# Nanobody substitutions against a Gp15 family bacteriophage protein

The target is a Gp15 family bacteriophage protein from Mycoplasmopsis.

Target sequence: MPLLIDYIQDLDLIVSAFKAQYNISPDMILKLKGKEFIAYLSALSDDTLLSKVITARSLDDSQLSDGYKELKKRFKLNLRANENSASSALVSFAKAMGRKGL

Starting nanobody, numbered sequentially along the chain: QVQLVESGGGLVQAGGTLKLSCAASGSISSRLYMAWYRQAPGKQRELVASILGGSDINYADSVKGRFTISKDNAENTLYLRMNSLKPEDTAVYYCKADTIALLYVNDYWGQGTQVTVSS

The predicted pose of the binder on its target:
Amino acid sequence: MPLLIDYIQDLDLIVSAFKAQYNISPDMILKLKGKEFIAYLSALSDDTLLSKVITARSLDDSQLSDGYKELKKRFKLNLRANENSASSALVSFAKAMGRKGL
Amino acid sequence: QVQLVESGGGLVQAGGTLKLSCAASGSISSRLYMAWYRQAPGKQRELVASILGGSDINYADSVKGRFTISKDNAENTLYLRMNSLKPEDTAVYYCKADTIALLYVNDYWGQGTQVTVSS
Repeated sequence: MPLLIDYIQDLDLIVSAFKAQYNISPDMILKLKGKEFIAYLSALSDDTLLSKVITARSLDDSQLSDGYKELKKRFKLNLRANENSASSALVSFAKAMGRKGL
Repeated sequence: QVQLVESGGGLVQAGGTLKLSCAASGSISSRLYMAWYRQAPGKQRELVASILGGSDINYADSVKGRFTISKDNAENTLYLRMNSLKPEDTAVYYCKADTIALLYVNDYWGQGTQVTVSS
């Protein structure tokens, strides 16, 4: 299964998406149950930048417009992001928040 | 699970018009890539037109200006309006949907509908 999101590299995208769609601050995100966090993340609309980035990563370049190809290039996942994979999404997000002082 | 059912194919004379439909049912995510592909006898399946997120549309060069892709989000139905048809457009047309979840992508194909354009 290809990796479509990294909670450290994508931290700012996640925070921005939750604020924009749910009006939830980073502190409030950390108070969610793990199931709630996954539910909110999975329900993000196509309007958020994070959702567009996930889409760009998931499709072949032949399926993407030039705009989506640019997003894929700009937000390319890298090897350092894999170092911080955690067993649960919320735990990984919390680690990313701690590393960025949030 | 997504099921795709195409309709609207048939025999038409060159210069004619057809409208293909693809009804999608089952578990549909908001992040949906839908496309029409076609395969002529002896050729590889090729992309004809695609729509991503309801507004990001691409066309193969061979169909630009003649074909129009659209989607009814309320009914999850994909359309392809084909104008100024040429014998070279003769093929089986397939609907494809890619459902994009947080951690995975699944793709689904319809059964295909025959389009035959007579000279």

All structures and binding effects are computed rather than measured, and reflect how a structure prediction model judges the interface.

## CDR1 and the tip of CDR3

The first mutant, Arg31Phe, replaces a CDR1 arginine that grazes target Ser42, Leu44, Asp46, Ser51, Ile54 and Thr55. Against the target, it makes for a worse predicted binder, and the starting design remains the template. No reliable pose emerges. A flexible, positive side chain may suit this largely polar patch better than a rigid ring.

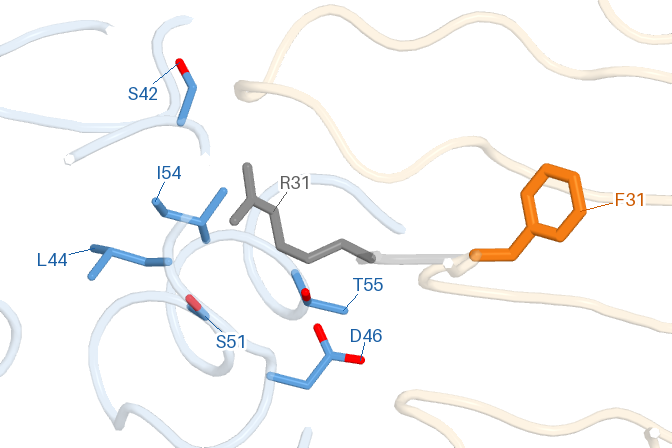
Arg31Phe is laid onto the earlier pose near target Ser42, Asp46 and Thr55, with the old side chain gray, the new one orange and target residues blue. In every panel, a dashed line is a polar contact in that particular model; the text follows the consensus of the predictions, so the two can differ.

Tyr104Ile changes a CDR3 residue that rests on target Met1. Taken alone, this mutant is predicted to bind about as tightly as the template, which is retained. Isoleucine still meets Met1, so that contact seems not to need a ring. The pose shifts, with binder Leu52 trading target Thr55 and Leu59 for Leu64.

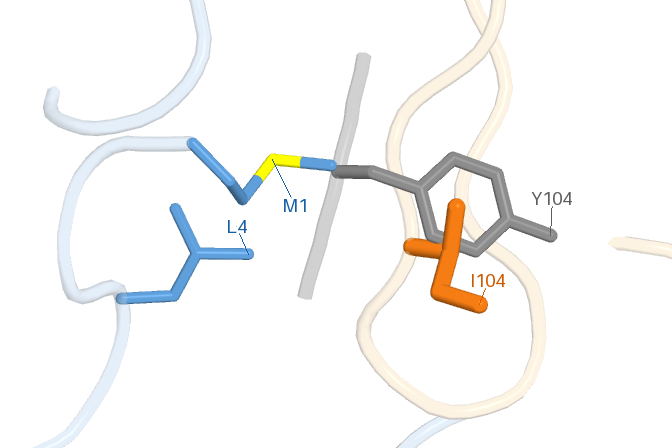
Tyr104Ile is shown with target Met1 and Leu4.

Leu103Phe alters the neighboring CDR3 leucine, which only brushes target Met1, Pro2 and Leu4. Once it is made, the predicted interaction is strengthened, and this mutant becomes the template. The ring packs against target Ile38 and Asn84, while binder Arg31 gains target Ile54 and binder Leu102 gains target Ser42. The larger hydrophobic group probably reaches surface that leucine leaves uncovered.

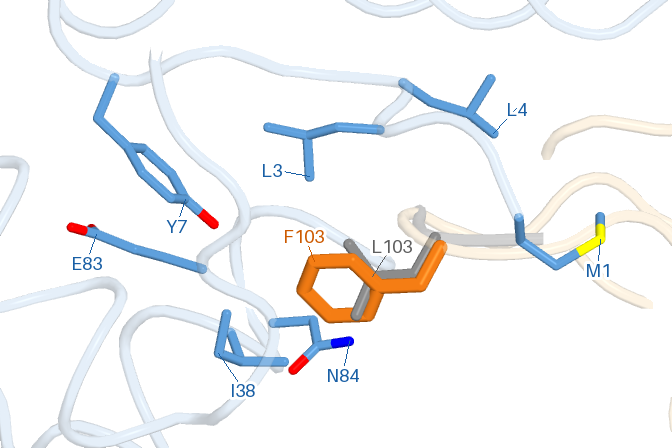
Leu103Phe is shown with target Leu4, Ile38 and Asn84.

Tyr104Arg replaces a tyrosine that now makes only glancing contact with target Met1 and Leu4. It makes for a worse modelled binder and is dropped. The arginine hardly reaches Met1, and the new contacts of binder Arg31 and Leu102 disappear. Here the charge appears to find no partner.

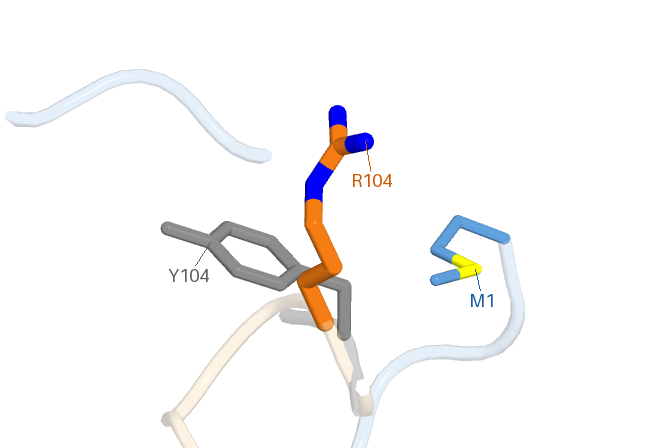
Tyr104Arg is shown with target Met1.

The next mutant pairs Tyr104Arg with Val105Ala, at a CDR3 valine lying against target Ser58. It is predicted to bind more tightly than the template, and both substitutions are kept. Ala105 still touches Ser58, while Arg104 now packs on target Met1 and Leu3 and hydrogen-bonds to Asn84 and the Met1 backbone. Binder Phe103 also forms a backbone-to-backbone hydrogen bond with target Leu4. Since Tyr104Arg alone fares worse, the smaller neighbor plausibly lets the loop settle against the target's N-terminus. Val105Ala is not tested by itself.

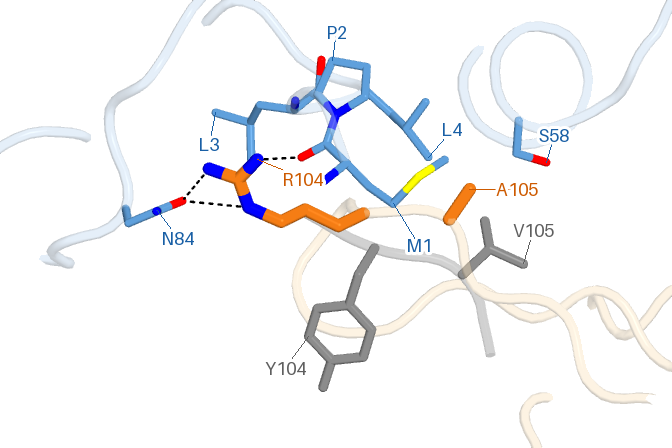
Tyr104Arg and Val105Ala are shown with target Met1, Leu3, Ser58 and Asn84.

## CDR3 and the target loops around Asp46 and Gln63

Asp98Phe replaces a CDR3 aspartate that packs on target Leu59 and hydrogen-bonds to Gln63. With this substitution, the predicted interaction is severely undermined, and the template stands. The complex cannot be placed with confidence. Phenylalanine cannot make that hydrogen bond and may be too bulky for the site.

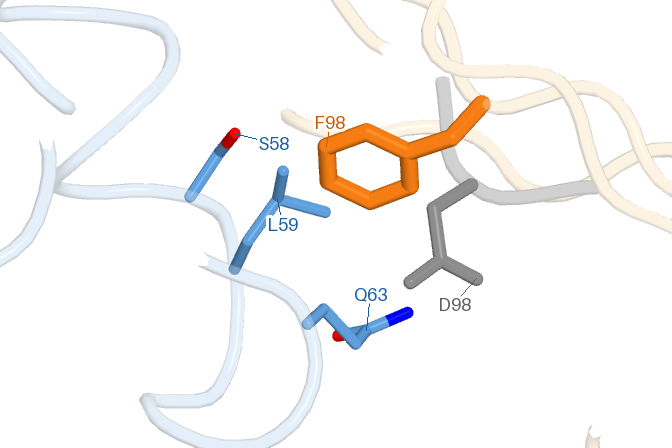
Asp98Phe is shown with target Ser58, Leu59 and Gln63.

Ser30Asn and Arg104Pro come together. CDR1 Ser30 hydrogen-bonds to target Asp46, and binder Arg104 engages target Met1, Leu3 and Asn84. The pair makes for a far worse predicted binder and is discarded. There is no dependable pose to inspect. Proline lacks arginine's hydrogen-bond donors and restricts the backbone, making it a plausible cause, but Ser30Asn may also contribute.

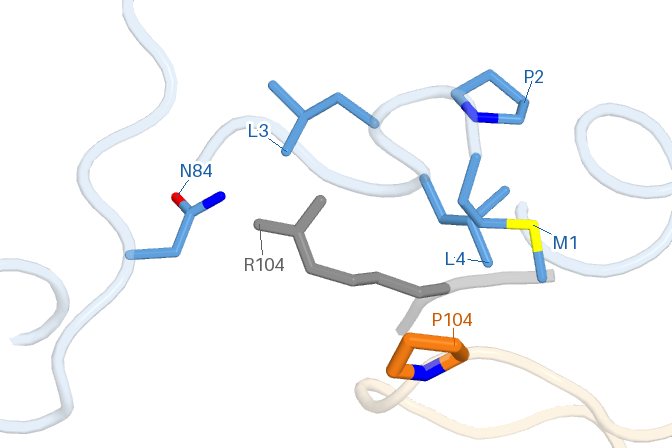
Arg104Pro is shown with target Met1, Leu3 and Asn84.

Leu32Lys changes a CDR1 leucine with no consistent target contact. On its own, this mutant is expected to bind more tightly than the template, and it is carried forward. The lysine forms a salt bridge with target Asp46 and lies along Thr55, while binder Leu52 moves from target Leu59 to Leu64. The gain likely comes from giving an acidic target residue a partner of opposite charge.

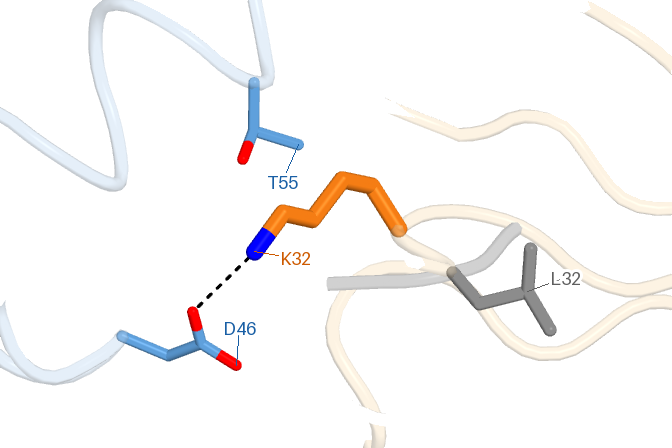
Leu32Lys is shown with target Asp46 and Thr55.

Tyr33Ile and Asp98Ser alter a CDR1 and a CDR3 residue that both contact target Leu59 and Gln63. Once they are made, the modelled interaction is greatly weakened, and neither is kept. Ile33 packs on target Thr55 and Leu59, and Ser98 scarcely reaches Leu59. Binder Tyr37, Leu47 and Ser50 take up Gln63, but binder Lys32 loses its salt bridge. Shrinking both side chains may let the nanobody slip, although their separate effects are unknown.

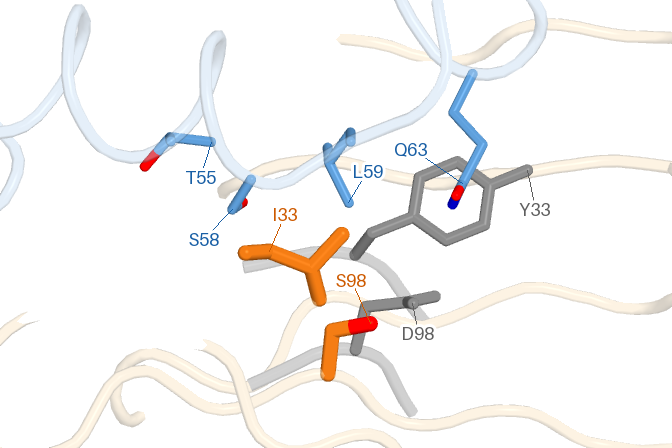
Tyr33Ile and Asp98Ser are shown with target Thr55, Leu59 and Gln63.

## CDR2 and the surface around target Thr55

Gly53Met is combined with Leu102Asn. CDR2 Gly53 just grazes target Tyr68, and CDR3 Leu102 lightly touches target Leu3 and Ile38. Together they make for a better predicted binder, which becomes the template. Met53 packs against target Asp46, Thr55 and Tyr68, and binder Ile100 regains an earlier contact with Thr55, while Asn102 only skims Leu3. The contacts suggest that methionine fills a gap, but neither substitution is tested alone.

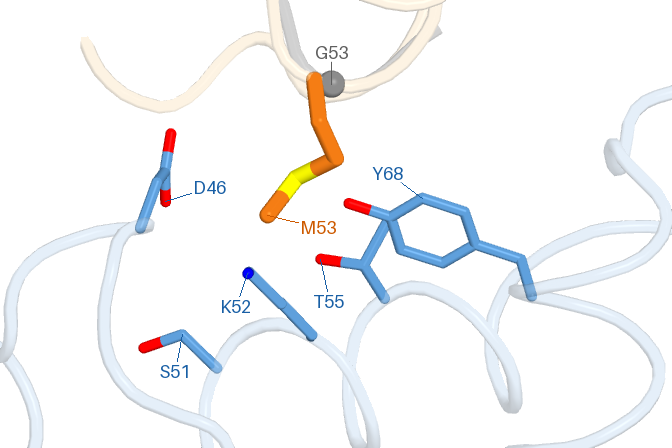
Gly53Met is shown with target Asp46, Thr55 and Tyr68.

Tyr33Ala with Met53Lys replaces the binder tyrosine on target Leu59 and Gln63 and the methionine spanning target Asp46, Thr55 and Tyr68. This mutant is predicted to bind about as tightly as the template, which stays. Ala33 keeps only Leu59, and Lys53 forms a salt bridge with Asp46 but leaves Thr55 and Tyr68. Binder Leu47 and Ser50 pick up Gln63. The new contacts may offset the lost packing.

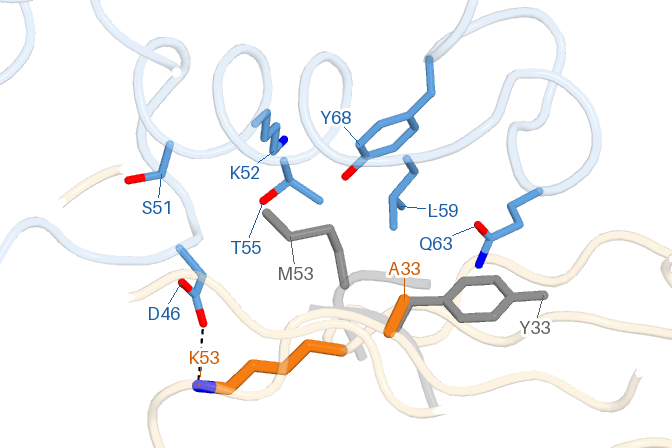
Met53Lys and Tyr33Ala are shown with target Asp46, Thr55, Leu59, Gln63 and Tyr68.

Tyr33Leu with Met53Ala changes the same two residues, which start from the same contacts. With both in place, the predicted interaction is undermined, and the pair is set aside. Leu33 preserves the packing on target Leu59 and Gln63, but Ala53 hardly reaches Tyr68, and binder Ile100 leaves target Thr55. Space reopened at position 53 is the likelier cause, though it is not isolated.

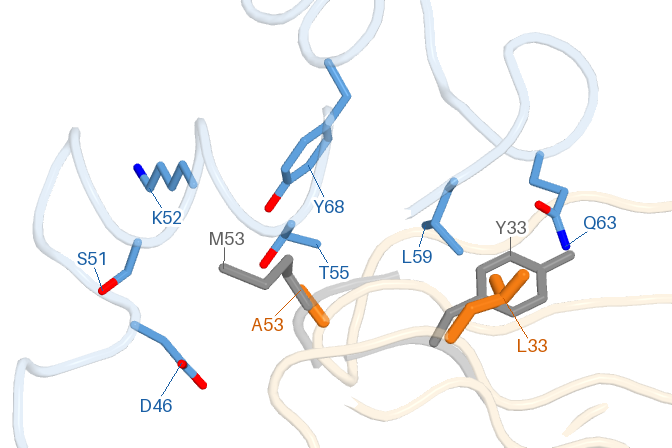
Met53Ala and Tyr33Leu are shown with target Asp46, Thr55, Leu59, Gln63 and Tyr68.

Met53Tyr changes only the methionine lying across target Asp46, Thr55 and Tyr68. It makes for a worse computed binder, so methionine stays. Tyrosine touches the same residues and adds a hydrogen bond to Thr55, while binder Leu52 loses target Leu64. These contacts do not clearly explain the decline; a rigid ring may simply fit less well than a flexible chain.

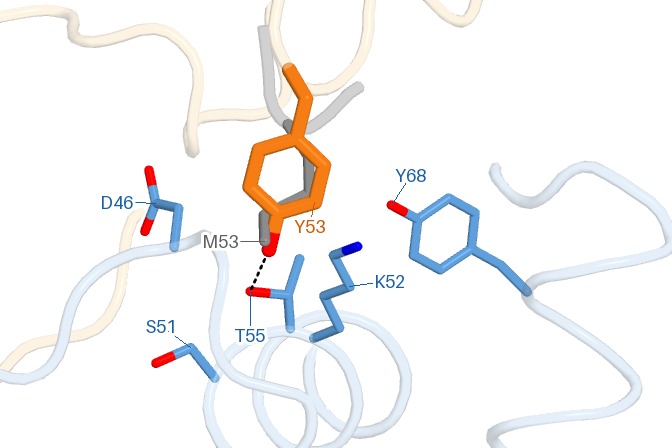
Met53Tyr is shown with target Asp46, Thr55 and Tyr68.

## The base and tip of CDR3, with CDR2

Asp98Arg returns to the aspartate that contacts target Leu59 and Gln63. Taken alone, this mutant is predicted to bind less tightly than the template, and it is not kept. Arginine packs on target Ser58 and Leu59 and hydrogen-bonds to the Ser58 backbone instead of Gln63. Binder Ala105 loses Ser58, and binder Leu52 slides from target Leu64 to Leu59. As with phenylalanine, a large side chain seems to disturb this site.

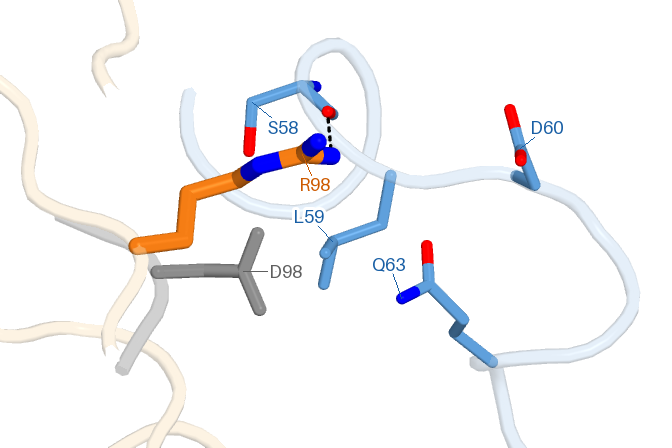
Asp98Arg is shown with target Ser58, Leu59, Asp60 and Gln63.

Asp98Thr changes that aspartate again, alongside Asn106Arg at a CDR3 residue with no stable target contact. Once both are made, the predicted interaction is roughly preserved, and the template is unchanged. Thr98 keeps target Leu59 without the Gln63 hydrogen bond, and Arg106 just brushes target Met1. Binder Met53 gains target Ser51 and binder Asp56 regains target Tyr68, while Leu52 and Ala105 of the binder lose contacts. The Gln63 bond thus appears dispensable in this combination, perhaps because threonine is close to aspartate in size.

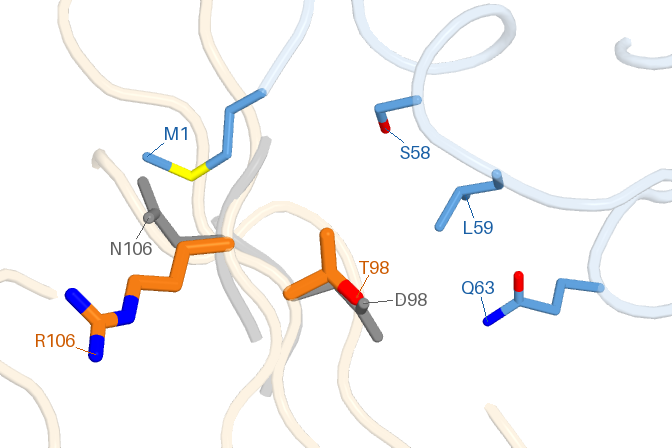
Asp98Thr and Asn106Arg are shown with target Met1, Leu59 and Gln63.

Asp56Gly is paired with Phe103Trp. CDR2 Asp56 hydrogen-bonds to target Ser65, and binder Phe103 now sits among target Ile5, Leu41, Ser42 and Ile54, with its backbone bonded to Leu4. The pair makes for a far worse predicted binder and is dropped. Gly56 has no lasting contact, Trp103 keeps the phenylalanine's partners, and the pose shifts, taking binder Ile100 off target Thr55. The lost hydrogen bond, the larger ring or both could be responsible.

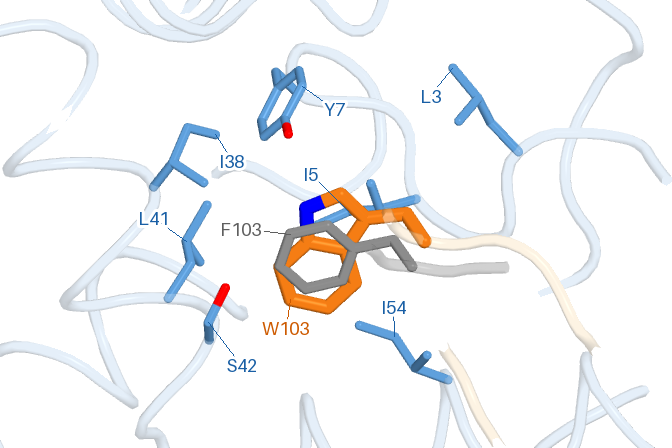
Phe103Trp is shown with target Ile5, Leu41, Ser42 and Ile54.

## The assembled interface

The best design carries Leu32Lys, Gly53Met, Leu102Asn, Leu103Phe, Tyr104Arg and Val105Ala. It is predicted to bind far better than the starting nanobody, and its interface is modelled with confidence.

Final sequence: QVQLVESGGGLVQAGGTLKLSCAASGSISSRKYMAWYRQAPGKQRELVASILMGSDINYADSVKGRFTISKDNAENTLYLRMNSLKPEDTAVYYCKADTIANFRANDYWGQGTQVTVSS

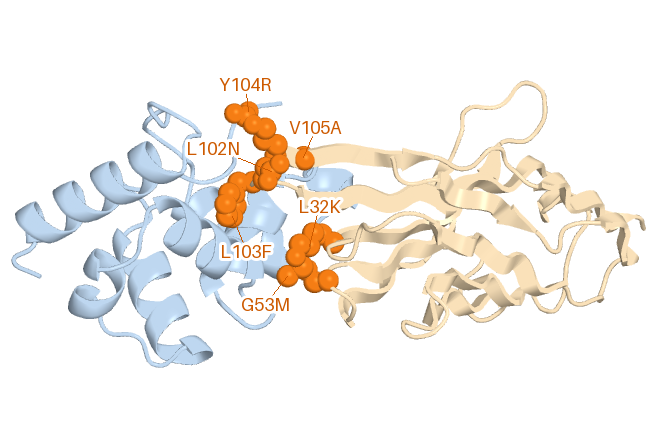
The final complex is shown with the target pale blue, the binder pale orange and side chains that differ from the start as orange spheres.

The predictions favor a CDR3 that lies along the target's N-terminus and the adjacent hydrophobic surface. Binder Phe103 covers target Ile5, Leu41 and Ile54, and binder Ile100 reaches target Leu4, Ile54, Thr55 and Ser58. Arginine at 104 is favored for bonding to target Met1 and Asn84 when position 105 is alanine, but not when it is valine.

In CDR1 and CDR2, they favor lysine at 32 opposite target Asp46 and a long, flexible side chain at 53, with methionine in the best design. Binder Tyr33, Leu52 and Asp56 hold the target surface from Leu59 to Tyr68. Position 98 appears to suit a compact polar residue that still reaches target Leu59.

The predictions disfavor the aromatic rings tried at 31 and 53, bulky residues at 98, and shrinking 33 and 98 together. Proline at 104, alanine at 53, glycine at 56 and tryptophan at 103 also warrant caution, although each fares poorly only as part of a pair.